Tuning a minibinder against acyl carrier protein

A serine that normally carries the phosphopantetheine arm of acyl carrier protein marks one edge of this binding site. The target is the version from the Sinorhizobium/Ensifer group, and the binder is a helical miniprotein of 83 residues.

Target sequence: MSDHQLYLSQVADVIRELFDEYDGPITLETTARDVPQWDSLSNVRLMVLIEQELAVRFSTAEVQGFKNLGSLIDAVVKRKQN

Starting binder: SFRARVDAALRKLYRFRDDLTDEEVLESIIRDVKELIDEVPGPEKLMRMVEKVRREAKKSSDAALLALIDLFEGVQKADAANQ

In silico complex, binder last:
Amino acid sequence: MSDHQLYLSQVADVIRELFDEYDGPITLETTARDVPQWDSLSNVRLMVLIEQELAVRFSTAEVQGFKNLGSLIDAVVKRKQN
Amino acid sequence: SFRARVDAALRKLYRFRDDLTDEEVLESIIRDVKELIDEVPGPEKLMRMVEKVRREAKKSSDAALLALIDLFEGVQKADAANQ
């Protein structure tokens, strides 16, 4: 399993737990627009939960620049290489 | 717009999430939230939540963060009820 797939699996578990009414696919292409429960407030909750679960810290610029989950996973990979 | 200001305040909260025990940081965020509270119905409950934020900030940044997220949820719900 690639690092991206490993971290995607972990992030997907957080997403399923937080957005418990969503049953669609979670892939590297998933965006907040795909998930009805995912708004600006729950985005903060999600980032905090991901940071805690994966032991990473995103910058504000990174979070504002995430295009999709692929962007987020790329940031996780980068942070884990430190 | 109101939504844009909520979003800006949430971005500031996230940016400074590790510094919420710093009184200047905390009060800057609380000031932003108070301006939002003035524009929604039911400010008494929301102001009690502001005081809880201050109490939690004495404990830790994590405790303050959770209390602030709850406060922003309260503001968002109050705004939705106003529509």

All structures and effects on binding here are computed, not measured, and reflect how a structure prediction model judges the interface. Every mutation is in the binder. Each mutant is built on and compared with the working design, meaning the best one so far.

What does L10Y do in the binder's first helix? It is predicted to be severely damaging. The leucine rests against target S40, L41 and V44, whereas the tyrosine mutant cannot be placed on the target with confidence. The larger ring probably does not fit, though there is no reliable structure to confirm this.

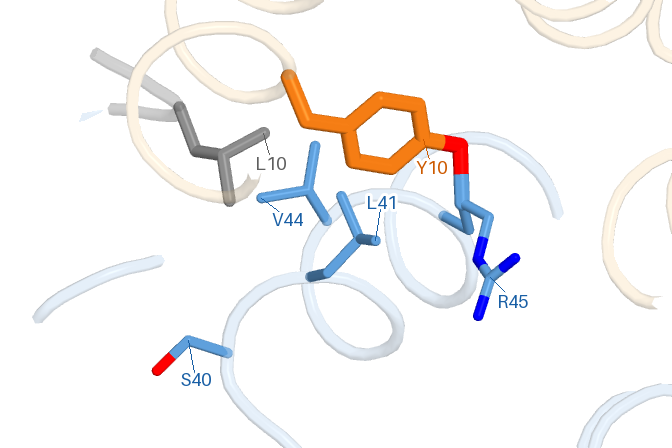
L10Y near target S40, L41, V44 and R45, with the old side chain gray, the new one orange and target residues blue. Here and below, any dashes link polar atoms that lie close in one sampled model; the text follows the consensus of the predictions, so the two can differ.

How does D62R, a charge reversal in helix 4, fare? It outperforms the start in silico and becomes the working design. The aspartate has no lasting partner, while the longer arginine hydrogen-bonds to target Q52, a likely source of the gain.

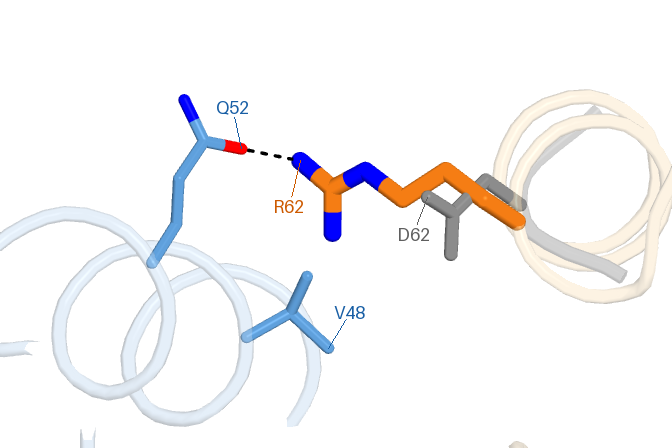
D62R beside target V48 and Q52.

What follows from Q76L, further along helix 4? The mutation is predicted to be tolerated, with no real gain, and is not kept. Glutamine and leucine both lie against target L41. Binder R3 picks up a hydrogen bond to target S40, without evident benefit.

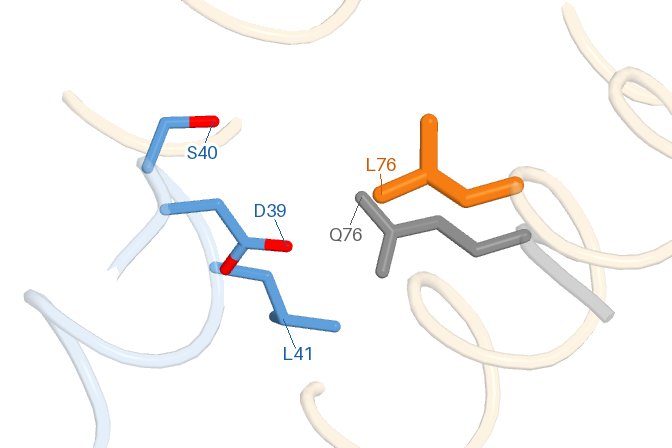
Q76L with target D39, S40 and L41.

What happens with D18W, in the loop after helix 1? This mutant underperforms in silico. The aspartate forms a salt bridge with target R57, and tryptophan merely leans on that arginine. Opposite charge seems to be worth more here than a broad contact surface.

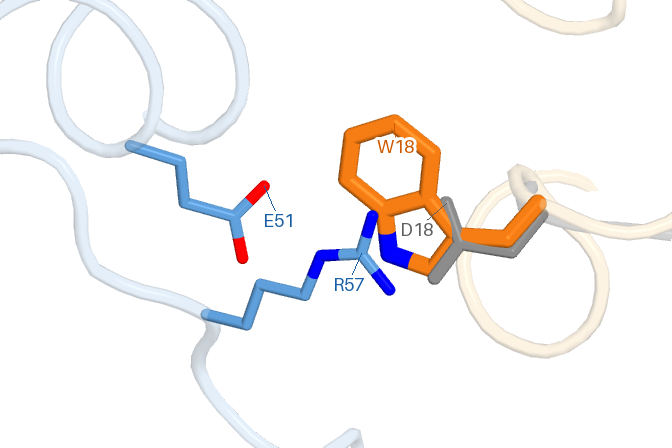
D18W near target E51 and R57.

How does helix 1 respond to D7Q? The change is predicted to be damaging. Aspartate hydrogen-bonds to target S40, the serine at the site's edge, but glutamine only grazes it. The short carboxylate is presumably better placed to accept that bond.

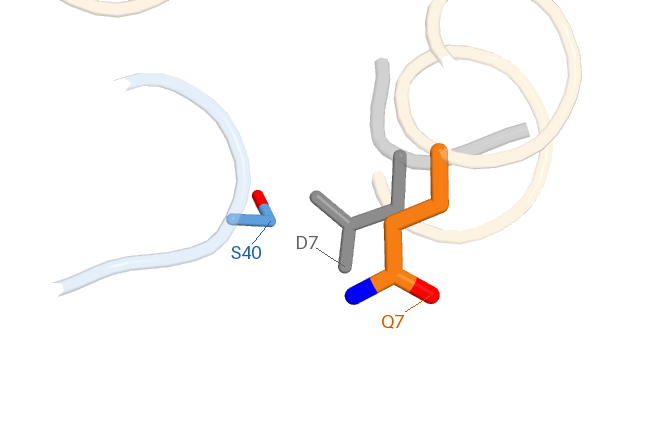
D7Q beside target S40.

What does the branched side chain of Q76I bring? It performs on a par with the working design in silico, so glutamine stays. Isoleucine keeps the contact with target L41, as leucine does, suggesting that extra hydrophobicity adds little here.

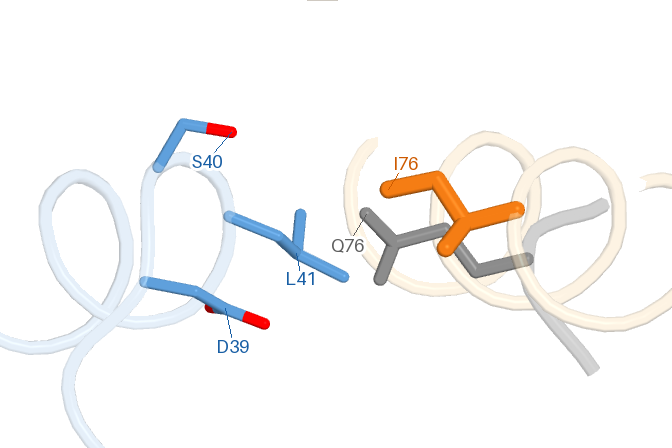
Q76I with target D39, S40 and L41.

What is the effect of R17Q in the binder's loop? The mutant underperforms by a wide margin in silico. Although close to the like charge of target R57, the binder arginine forms a salt bridge with target E51 and a hydrogen bond to the backbone of target F58. Shorter, neutral glutamine makes neither, which plausibly explains the drop.

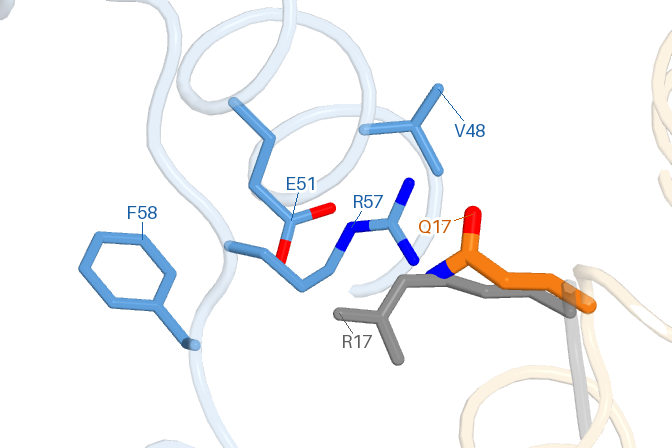
R17Q among target V48, E51, R57 and F58.

How do Y14F, D38E and Q76K act together? The set is predicted to be tolerated but no better, and is left behind. In helix 1, phenylalanine retains the tyrosine's contact with target M47, V48, E51 and V63, giving up the hydrogen bond to E51. Binder K76 trades target L41 for a salt bridge with target D39, and position 38 has no steady partner either way. Binder F72 settles against target L41, while binder E73 loses its salt bridge to target R45. Gains and losses may cancel.

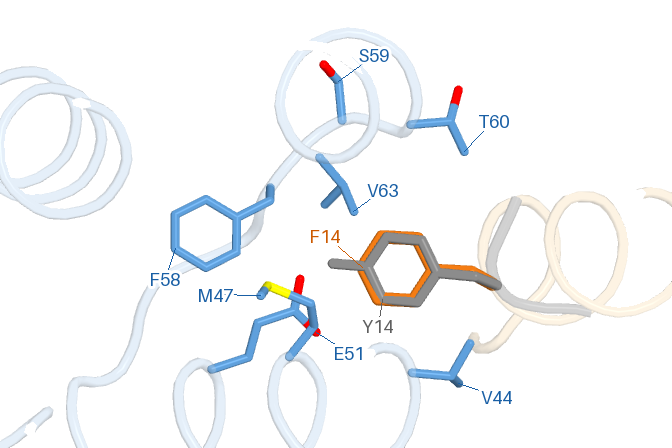
Y14F among target V44, M47, E51, T60 and V63.

What comes of combining R15L, R62L and I69V? They are predicted to be highly damaging. Leucine 62 still meets target Q52 but cannot hydrogen-bond through its side chain. Valine 69 touches target L41 and R45 yet loses the isoleucine's contact with V44, and position 15 remains marginal to target T60. No single mutation can be blamed from this mutant alone.

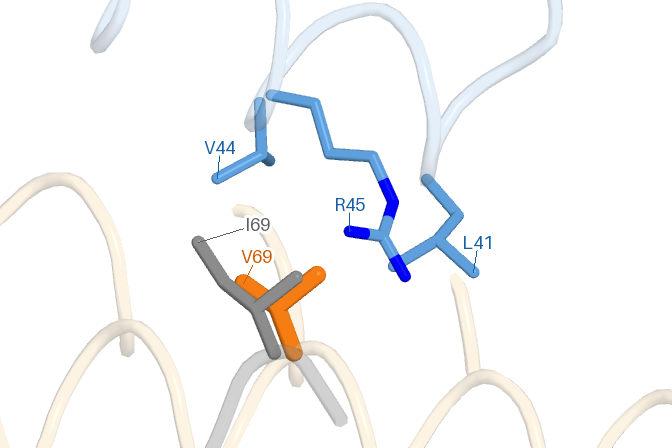
I69V with target L41, V44 and R45.

What if the loop takes a hydrophobic residue, as in R17I? In silico, the mutant greatly underperforms. The bonds to target E51 and F58 vanish, leaving a faint contact with target R57. Other binder-to-target links also go: Y14's packing against E51, R62's hydrogen bond to Q52 and D70's salt bridge with R45. Arginine 17 may therefore help seat the wider interface.

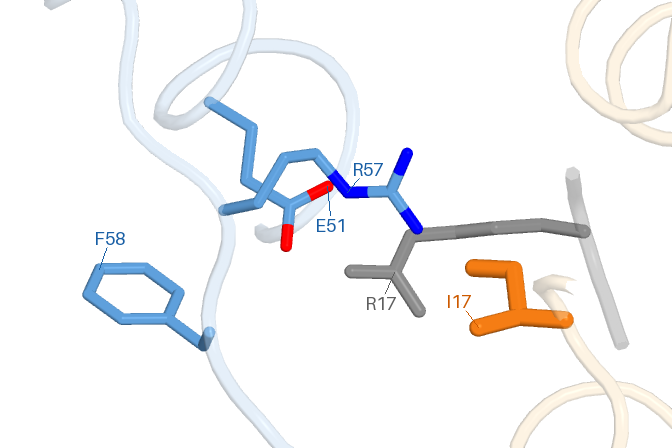
R17I near target E51, R57 and F58.

How does I69L, a swap between isomers in helix 4, turn out? It is predicted to be advantageous and joins the working design. Leucine keeps target V44 and R45, also reaches L41, and adds a backbone hydrogen bond with R45. Binder Y14 now meets target V44 too. Moving the branch away from the backbone may let the helices sit together more snugly.

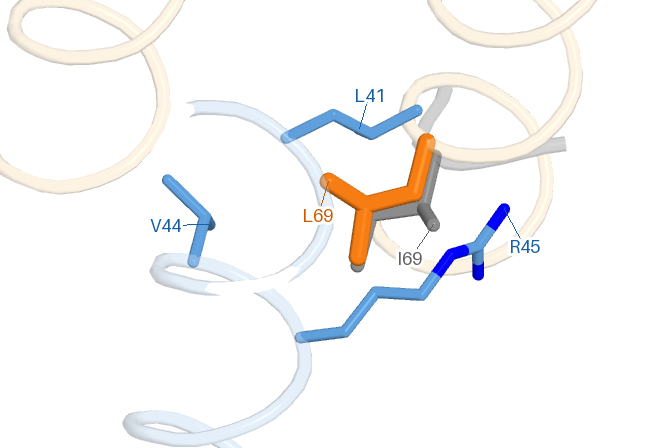
I69L with target L41, V44 and R45.

What does L10G do? The mutant underperforms the new working design in silico. Glycine hardly reaches target L41 and V44, which leucine covers. Binder D7 loses its hydrogen bond to target S40, and binder R11 and L69 lose contacts as well. New packing by binder D7, R62 and F72 apparently cannot make up for the gap.

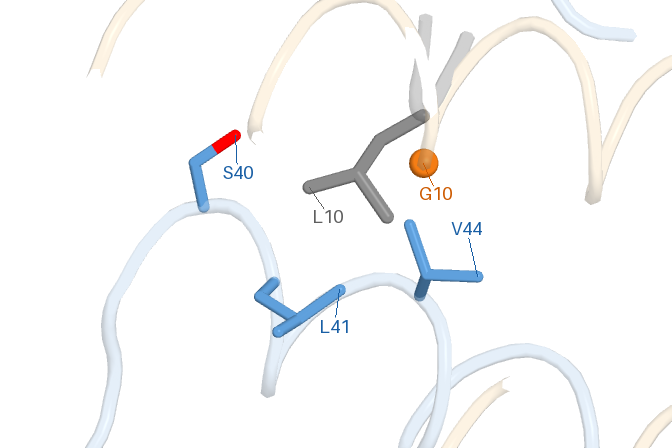
L10G beside target S40, L41 and V44.

Where do Y14R, E73D and Q76G leave the design? Together they are predicted to be severely damaging. Arginine 14 only skims the largely hydrophobic patch that tyrosine fills. The shorter D73 gives up the salt bridge to target R45, G76 loses target L41, and the whole binder shifts. A charge at position 14 is a plausible culprit, but its effect is not isolated.

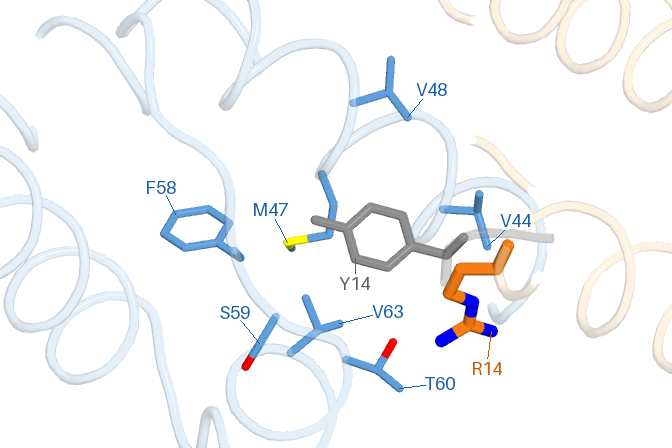
Y14R among target V44, M47, V48 and V63.

What about T21E, in the binder's loop? It is predicted to be neutral and is not adopted. Neither threonine nor glutamate has a steady partner on the target, so the added charge probably has little to act on.

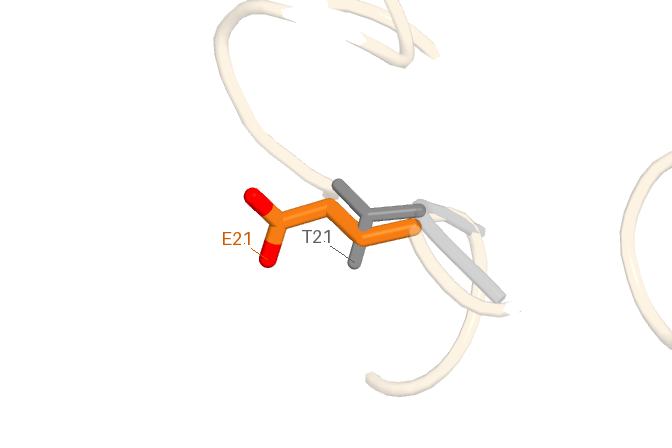
T21E, with no target residue close enough to draw.

How does L69V compare with the working design? It underperforms heavily in silico. Valine retains target L41 and R45 but loses V44 and the backbone hydrogen bond, and binder Y14 also parts from target V44. Valine seems too short for this spot, which suggests it contributes to the earlier result with R15L and R62L.

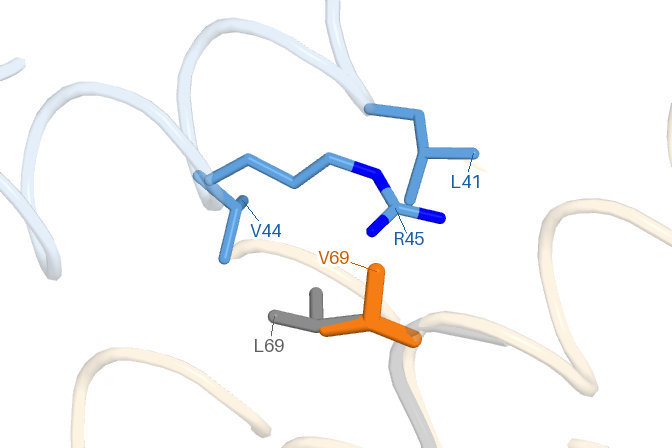
L69V with target L41, V44 and R45.

What results from R11A, Y14L and R17D together? The combination is predicted to be damaging. Alanine loses target Q64, leucine keeps only V44 of the tyrosine's target patch, and aspartate abandons target E51 and F58. Binder D18 and L65 lose their partners too. In exchange, binder L14 and D17 hydrogen-bond with target T60, binder R62 moves from target Q52 to E51, and binder L66 meets target V48. This rearrangement may be why the drop is smaller than with R17Q or R17I.

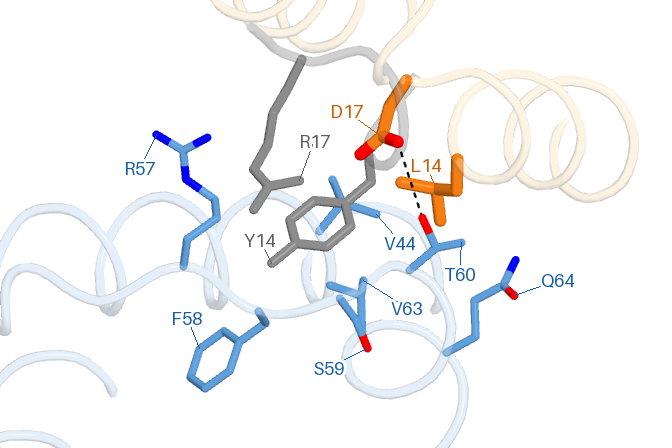
Y14L and R17D near target V44, R57, F58 and T60.

How does helix 1 take D7L, L10G and R11Q? This mutant underperforms in silico. Leucine 7 touches target S40 without the hydrogen bond, glycine 10 keeps just a trace of contact with target V44, and glutamine 11 scarcely reaches target Q64. Binder L69 also loses its backbone hydrogen bond. Since L10G alone underperforms, the share of the other mutations is unclear.

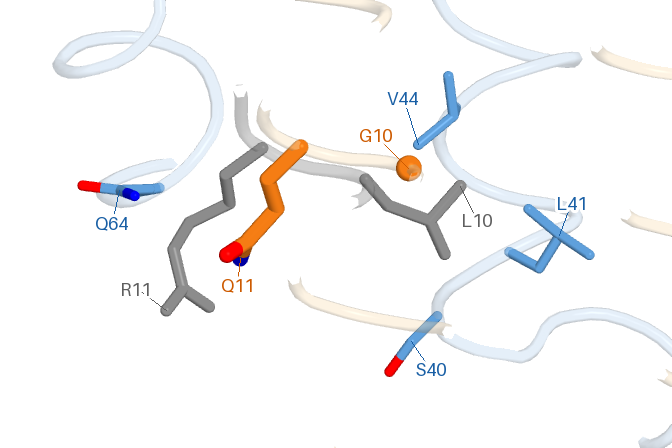
L10G and R11Q with target S40, L41, V44 and Q64.

What is the effect of F72L in helix 4? It is predicted to be tolerated, and the working design stands. Either side chain only brushes target L41. Contacts between binder R11 and target Q64, and between binder L69 and target L41, disappear at no clear cost, so they appear dispensable.

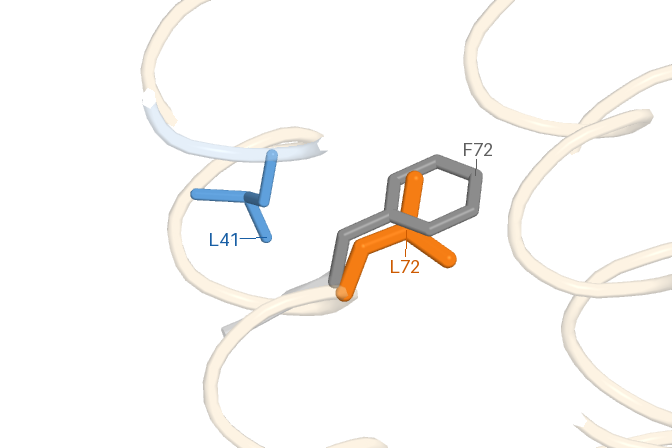
F72L beside target L41.

What do V6Y, R11L and R15E do in helix 1? The mutant outperforms the working design in silico and replaces it. Leucine 11 lies against target T60 as well as the arginine's old partner, Q64. Glutamate 15 hydrogen-bonds to T60, which arginine hardly reaches, and tyrosine 6 lightly meets target S40 and L41, where valine has no steady contact. Binder L69 and Q76 leave target L41, with Q76 now hydrogen-bonding to target D39. Engaging T60 may drive the gain, but the credit belongs to the set.

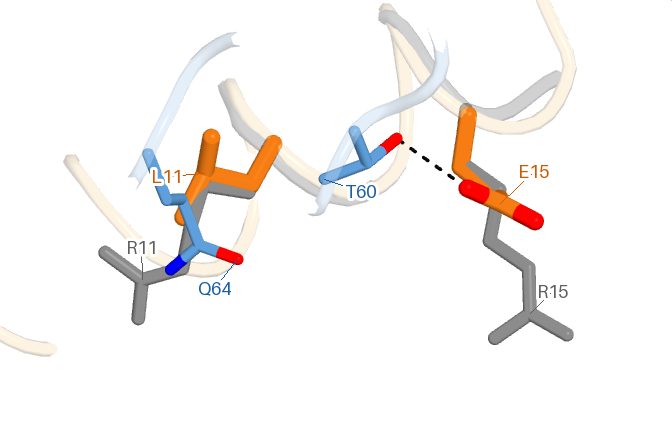
R11L and R15E with target T60 and Q64.

The best design overall carries V6Y, R11L, R15E, D62R and I69L. It far outperforms the start in silico, and its interface is predicted with confidence.

Final binder: SFRARYDAALLKLYEFRDDLTDEEVLESIIRDVKELIDEVPGPEKLMRMVEKVRREAKKSSRAALLALLDLFEGVQKADAANQ

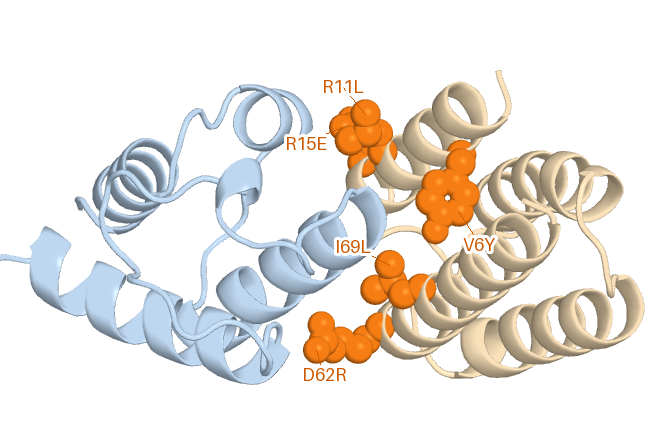
The final complex, with the target pale blue, the binder pale orange and side chains that differ from the start as orange spheres.

Against this target, the predictions favor a closely fitted hydrophobic center over target L41, V44, M47, V48 and V63. That means leucine at binder position 10, an aromatic ring at 14, and leucine ahead of isoleucine at 69. Binder L65 adds to this surface, though it is never varied.

Around the center, they favor matched polar partners: arginine at 17 for target E51 and the F58 backbone, aspartate at 7 for target S40, aspartate at 18 for target R57, and arginine at 62 for target Q52. Binder D70 and E73 pair with target R45 in the model, without being tested singly. Leucine at 11 and glutamate at 15, both facing target T60, are favored as a group with tyrosine at 6.

Binder positions 21, 72 and 76 accept the single mutations tried. The predictions argue against tyrosine or glycine at 10, valine at 69, and giving up the charged side chains at 7, 18 and especially 17.